Tuning an antibody Fv against a DUF2147 protein

How can an antibody cover greasy side chains while satisfying the charges and backbone groups between them? This site on a DUF2147 domain-containing protein from Alphaproteobacteria poses that problem, mixing tryptophan, methionine and isoleucine with lysine and aspartate across loops and strands.

Target sequence: MKISLLRSSVAIAGLLAFTVTASAASPFGTWKRPDGSTAKVSDCGGKMCGVVTSGKKSGFKMFKGIPKTGANTWAGDMWHPKMGSWMTFNGTVKLSGNQLSVKGCAIGKSMCDSETWTR

Starting Fv: VH: QVQLVQSGAEVKKPGASVKVSCKASGYTPDPPLVNWVRQATGQGLEWMGWIGFDGDSAGYAQKFQGRVTMTRNTSISTAYMELSSLRSEDTAVYYCARLDIKNKRIKSEYWGQGTTVTVSS VL: QSVLTQPPSVSAAPGQKVTISCSGSSSNIGNNGVSWYQQLPGTAPKLLIYDSSNRASGIPDRFSGSKSGTSATLGITGLQTGDEADYYCGTWDSSDNFAYVFGGGTKLTVL

Structure prediction before any mutation:
């Protein structure tokens, strides 16, 4: 006789919780690089900036405002900490869940490197 | 037109070091990096490493890690390769190779004439 | 021990065509453009082809390059006795953070 048991709509509220968890699509924040250092990715004038935040190369700017080129993709000029600021890479960043794919080549499609960043 | 002129032939004993120079003639304002490549008699080309424009960035082949140091002096347009703890198997011709890049594409590639290093007891 | 595999030698008569293969892996040829070098006896190597298919300045169009998957090919048509040389492929290797790798070389004999 308690209609309140049929209000186990709590299961429906649980489905709404799944919807909220699917909204973490931002690339911005702190990421861990494969070498154990960290990088901060930020919004800079509607573009993507990225800077190494720990290790020997802390302060190194890897992205200085690369534009969005797709739903979860950014592309433009990048710099690699091992090469210094004098060598420009053609780079692409792609967000996939809690992974950030950072790829670039210095010479057309040669002298390439890629990293998967995690959080 | 860039020409690369390397230092003269060297004869060394095992355990010594050798430092080979590679000087560019003419003005070359944007050299991205210099590669060092060696070739033993009757053998193929072996990449040793590169030295970057800033003089501090370098990448060495694992085989030479700990024995090779590459440097440059941009004021005299010269790159250097130093190999320490020499062994007889280090006997080879040592080449510098310079890759010029414009607009993120290869513009040209220049090779020095080679420097013969002989390691004998 | 070369990272890239080439045949040790090839030969053909003047005027004929040869191809020289270069086999590697996903981290080198698979991810990077391939260069080809000619080394005439007693001389430094000379760049023939870069980015797999682009001829270097001054290289005649009878030299050609291509890449498919983890393999690359140098083609030489209209063979001349002056083409007798050692030929090397080379490329960057992404697995060793900007290392360069060469093939073992191929001796071309023009008979």
């Amino acid at each position: 006789m308690k209609i309140s048991l049929l209000r186990s709509s709590v299961a429906i509220a649980g489905l709404l919780a799944f919807t909220v968890t699917a909204s973490a699509a931002s690339p911005f924040g702190t990421w861990k690089r494969p070498d154990g250092s960290t990088a901060k990715v930020s919004d800079c004038g509607g573009k993507m900036c990225g800077v190494v935040t720990s290790g020997k190369k802390s302060g190194f700017k890897m992205f200085k405002g690369i534009p969005k080129t797709g739903a979860n993709t950014w592309a433009g000029d990048m710099w690699h900490p091992k090469m210094g600021s004098w060598m420009t890479f053609n780079g692409t960043v792609k967000l996939s869940g809690n992974q950030l794919s950072v790829k670039g080549c210095a010479i057309g499609k040669s002298m390439c490197d890629s990293e998967t960043w995690t959080r | 037109q860039v020409q690369l002129v390397q230092s003269g032939a060297e004869v060394k004993k095992p355990g010594a070091s050798v430092k080979v120079s590679c000087k560019a003639s003419g003005y070359t304002p944007d050299p991205p990096l210099v590669n060092w490549v060696r070739q033993a008699t009757g053998q193929g080309l072996e990449w040793m490493g590169w030295i970057g424009f800033d003089g501090d960035s370098a990448g060495y082949a694992q085989k030479f890690q700990g024995r090779v140091t590459m440097t440059r002096n941009t004021s005299i347009s010269t790159a250097y390769m130093e190999l320490s703890s020499l062994r007889s198997e280090d006997t080879a011709v040592y080449y510098c190779a310079r890759l010029d890049i414009k607009n993120k594409r290869i513009k040209s590639e220049y090779w020095g004439q080679g420097t013969t290093v002989t390691v004998s007891s | 021990q070369s990272v890239l595999t080439q045949p040790p030698s090839v030969s053909a008569a003047p005027g004929q065509k040869v191809t020289i293969s270069c086999s590697g892996s996903s981290s080198n040829i698979g991810n990077n453009g391939v260069s080809w070098y000619q080394q005439l006896p007693g001389t430094a190597p000379k760049l023939l082809i870069y980015d797999s298919s682009n001829r270097a300045s001054g290289i005649p169009d009878r030299f050609s390059g291509s890449k498919s998957g983890t393999s690359a090919t140098l083609g030489i048509t209209g063979l001349q006795t002056g083409d007798e040389a050692d030929y090397y492929c080379g490329t960057w290797d992404s697995s060793d953070n900007f290392a360069y790798v060469f093939g073992g070389g191929t001796k071309l004999t023009v008979l």

All structures and outcomes here are predicted rather than measured, and real binding may differ. Binder residues carry VH or VL, and residues without a prefix belong to the target. Numbering runs sequentially along each chain, following no antibody scheme. Each round makes one replacement in the parent, the best design so far.

VH F53Q, in CDR-H2, is expected to leave affinity about the same, and the parent stays. Glutamine rests against W86 as phenylalanine does, so a ring seems optional here, although VH S57 and VH I101 lose some contact with the target.

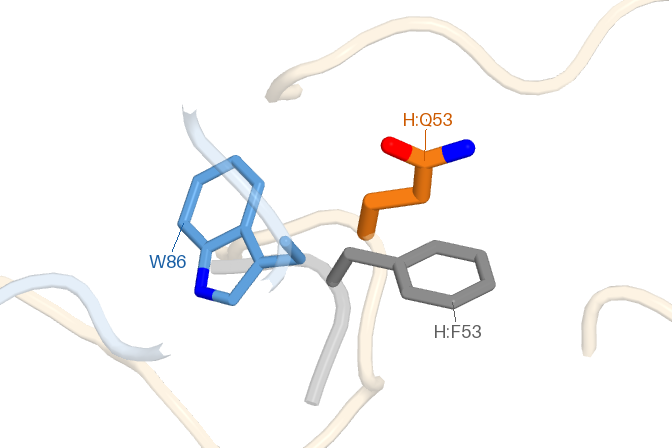
VH F53Q beside W86, with the old side chain gray, the new one orange and the target blue. Dashes in these pictures mark polar contacts in a single prediction; some don't hold up in repeat predictions, and the text doesn't count them.

VH D54R is expected to reduce affinity and is dropped. Aspartate lies against W86 and hydrogen bonds to it, whereas arginine finds no steady partner. VH S57 shifts its hydrogen bonding from the K82 backbone to W86, apparently without compensating.

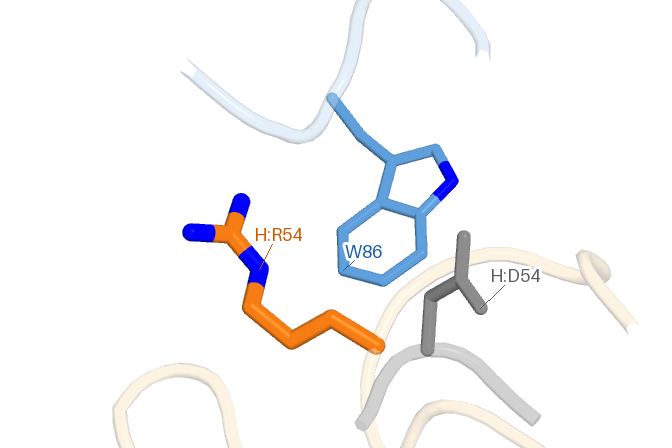
VH D54R near W86, with the old binder laid onto the new pose.

With VH A58T, predicted affinity is enhanced, and this variant becomes the parent. Alanine only grazes K82, threonine makes no steady contact, and neighbouring VH S57 loses its bond to the K82 backbone and its packing against M83. The contacts do not explain the gain.

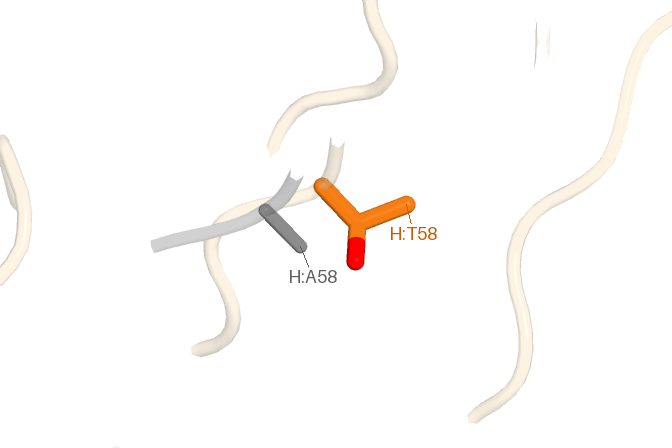
VH A58T, with no target residue close enough to draw.

VH K104F, in CDR-H3, is expected to reduce affinity greatly and is discarded. Lysine forms a salt bridge with D77, lies along T88 and N90, and pairs its backbone with that of G108. The variant cannot be placed reliably on the target, so its contacts are unknown, but losing the charge opposite D77 is a likely cause.

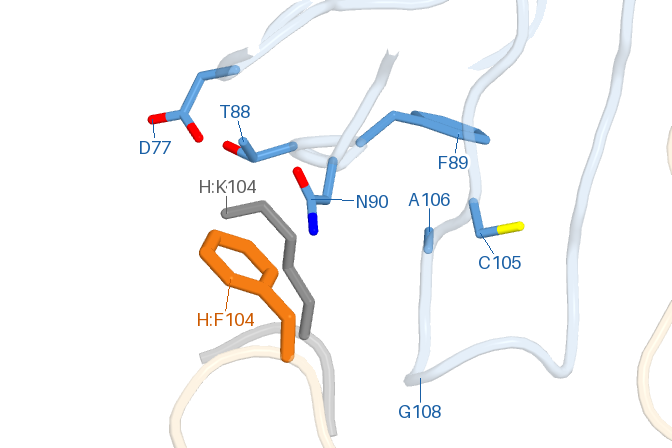
VH K104F among D77, T88, N90 and G108.

A reduction in affinity is expected from VL G33L, in CDR-L1, so glycine stays. Its backbone hydrogen bonds to K109 and S110, while leucine merely presses against K109. Losing those bonds probably matters, though VH contacts with W86, M87 and I107 also change.

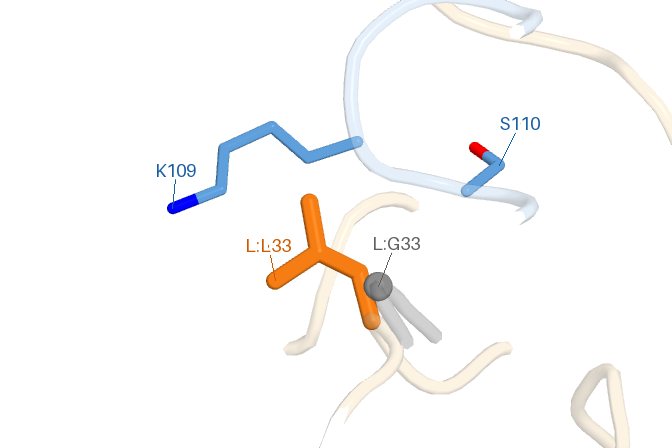
VL G33L beside K109 and S110.

VH I106V is expected to reduce affinity and is not kept. Isoleucine sits against I107, which valine, one carbon smaller, scarcely reaches. This hydrophobic contact seems to need the extra length.

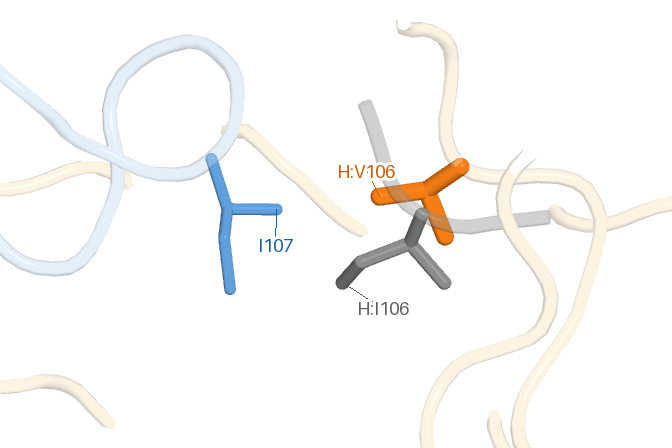
VH I106V facing I107.

For VL N31W, the prediction is reduced affinity, and the parent stands. Asparagine only brushes K109 and C112, while tryptophan spreads over K103, C112 and S114. However, VL G33 loses its bond to S110 and VH P32 leaves W86, suggesting that the added bulk disturbs the fit elsewhere.

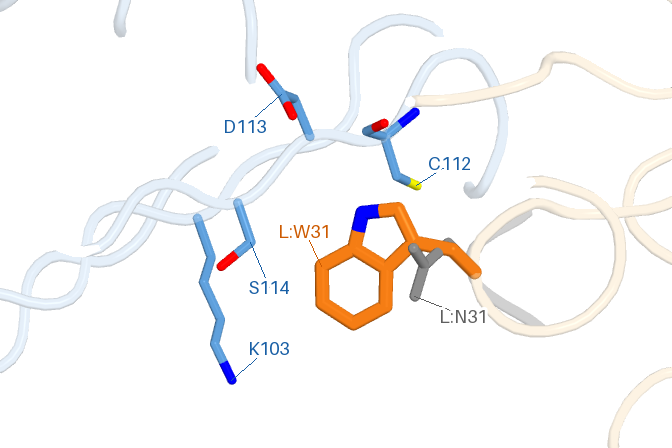
VL N31W near K103, C112, D113 and S114.

VH P32S, in CDR-H1, is expected to enhance affinity and joins VH A58T in the parent. Proline contacts W86 and M87, whereas serine hardly meets W86. In exchange, VH P31 settles against W86, and VH S57 packs against M83 and bonds to its backbone, although VH D54 loses its hydrogen bond to W86. Removing a rigid proline may let nearby residues sit better.

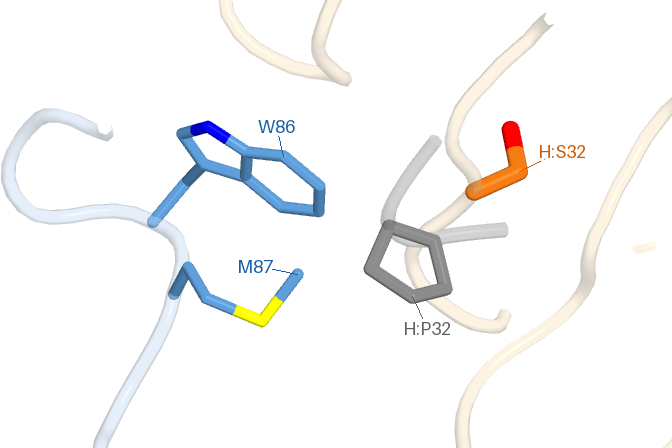
VH P32S beside W86 and M87.

VL G33D leaves predicted affinity essentially unchanged and is not adopted. Aspartate keeps glycine's backbone bonds to K109 and S110 and adds packing against K109, while VL D51 loses its bond to the K109 backbone. Set beside the leucine round, this suggests that a side chain is tolerated if the position's backbone bonds survive.

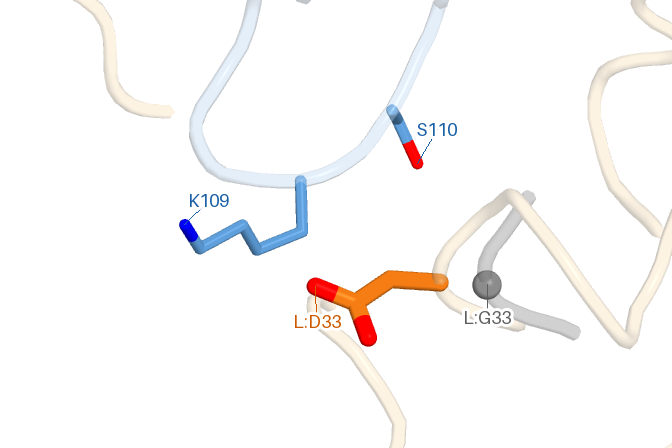
VL G33D beside K109 and S110.

VH W50I is expected to reduce affinity sharply, so tryptophan remains. Its broad ring lies against M83, a good partner for polarizable sulfur, whereas isoleucine makes no steady contact. VH contacts with W86 and M111 rearrange too, so the ring may help seat the whole domain.

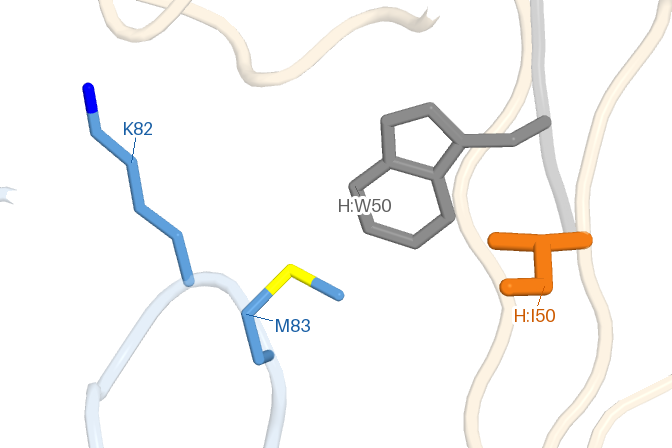
VH W50I near K82 and M83.

VL N32W brings a large reduction in predicted affinity and is set aside. Asparagine hydrogen bonds to the backbone of M111 and C112 in a target strand. Tryptophan instead leans on C112 and D113, and the bonds from VL G33 to S110 and VL S94 to C112 disappear. Packing appears a poor substitute for this polar network.

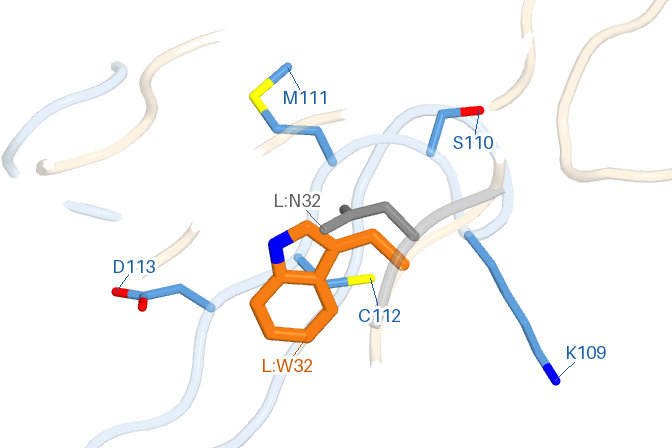
VL N32W along the target segment from K109 to D113.

VH S57G is expected to reduce affinity, and serine is retained. Serine touches M83 and hydrogen bonds to its backbone, while glycine only skims K82, and VH D54 also comes away from W86. The missing hydroxyl and a more flexible loop could both contribute.

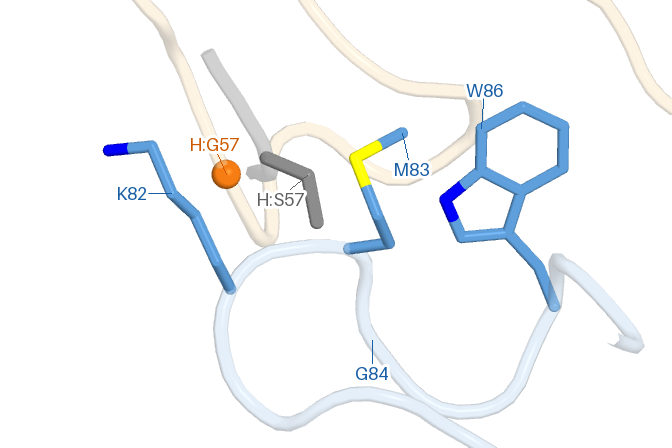
VH S57G near K82, M83, G84 and W86.

Enhanced affinity is expected from VH S108G, in CDR-H3, which enters the parent. Neither residue contacts the target steadily. Elsewhere, VL D51 gains a bond to the S110 backbone, while VH L33 and VL N32 lose contacts with M111 and VH K104 stops packing against N90. Glycine may let the loop adjust, but the contacts give no clear explanation.

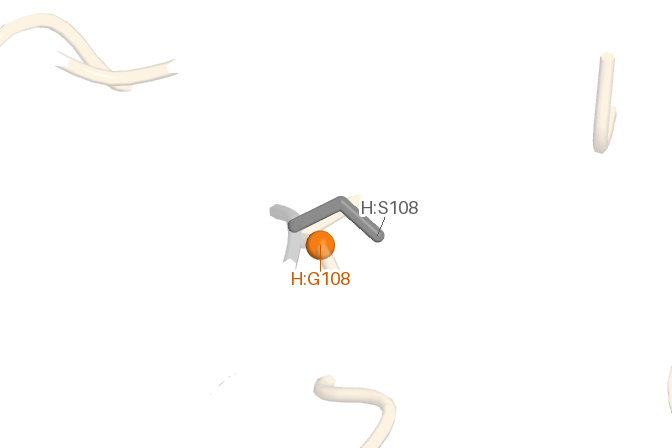
VH S108G, with no target residue close enough to draw.

VL N97S, in CDR-L3, is expected to make little difference to affinity and is not carried forward. Asparagine rests against K82 and serine only just reaches it, so that contact probably contributes little.

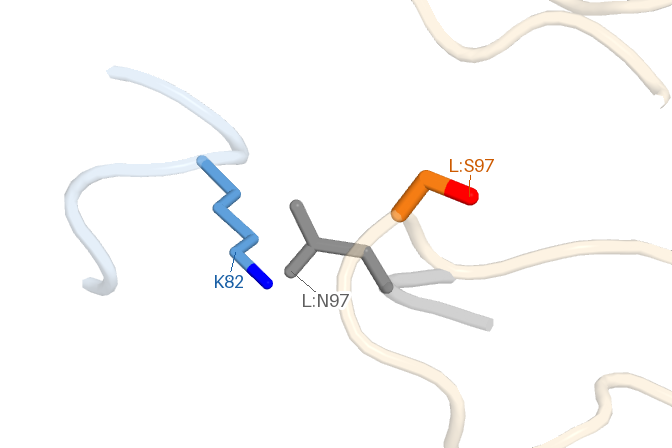
VL N97S beside K82.

With VH F53W, predicted affinity holds about level, and the parent is kept. Either ring lies against W86. Since glutamine does likewise, this position seems to accept varied side chains that reach W86.

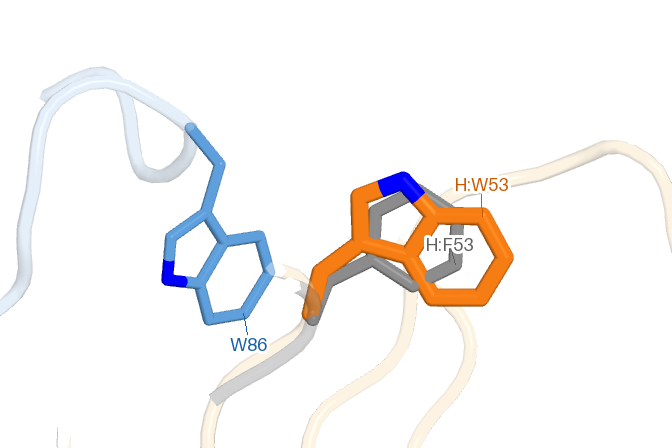
VH F53W against W86.

The best design overall is VH P32S/A58T/S108G, with VL unchanged. Its interface is modelled with confidence, and its expected affinity is greatly enhanced over the start.

Final Fv: VH: QVQLVQSGAEVKKPGASVKVSCKASGYTPDPSLVNWVRQATGQGLEWMGWIGFDGDSTGYAQKFQGRVTMTRNTSISTAYMELSSLRSEDTAVYYCARLDIKNKRIKGEYWGQGTTVTVSS VL: QSVLTQPPSVSAAPGQKVTISCSGSSSNIGNNGVSWYQQLPGTAPKLLIYDSSNRASGIPDRFSGSKSGTSATLGITGLQTGDEADYYCGTWDSSDNFAYVFGGGTKLTVL

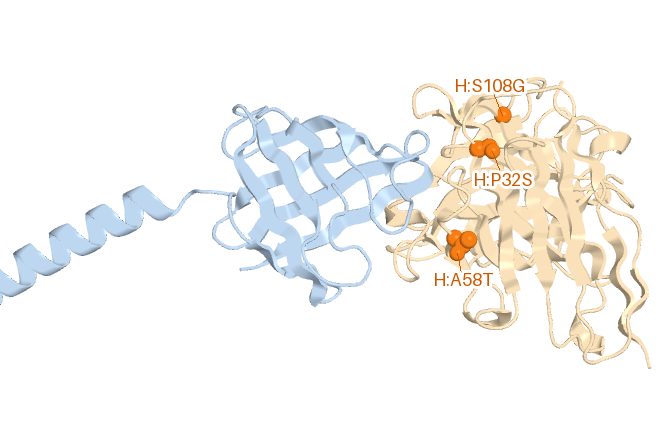
The whole final complex, with the target pale blue, the binder pale orange and VH P32S/A58T/S108G as orange spheres.

The predictions favor a binder that covers the target's hydrophobic loop residues, with a broad ring at VH W50 against M83 and the full reach of VH I106 against I107. In the final model, VH P31, VH L33 and VH I101 also surround W86, and VL W92 and VL F98 cover M111, though no round tests them. The favored polar partners are a positive VH K104 opposite D77, a small hydroxyl at VH S57 for the M83 backbone, a compact amide at VL N32 for the C112 backbone, and a VL G33 backbone free to pair with K109.

Beside these contacts, the predictions prefer serine at VH 32, threonine at VH 58 and glycine at VH 108, while VH 53 and VL 97 tolerate the alternatives tried. They disfavor tryptophan at VL 31 or VL 32, leucine at VL 33, arginine at VH 54, phenylalanine at VH 104, and trimming the side chains that meet M83 and I107.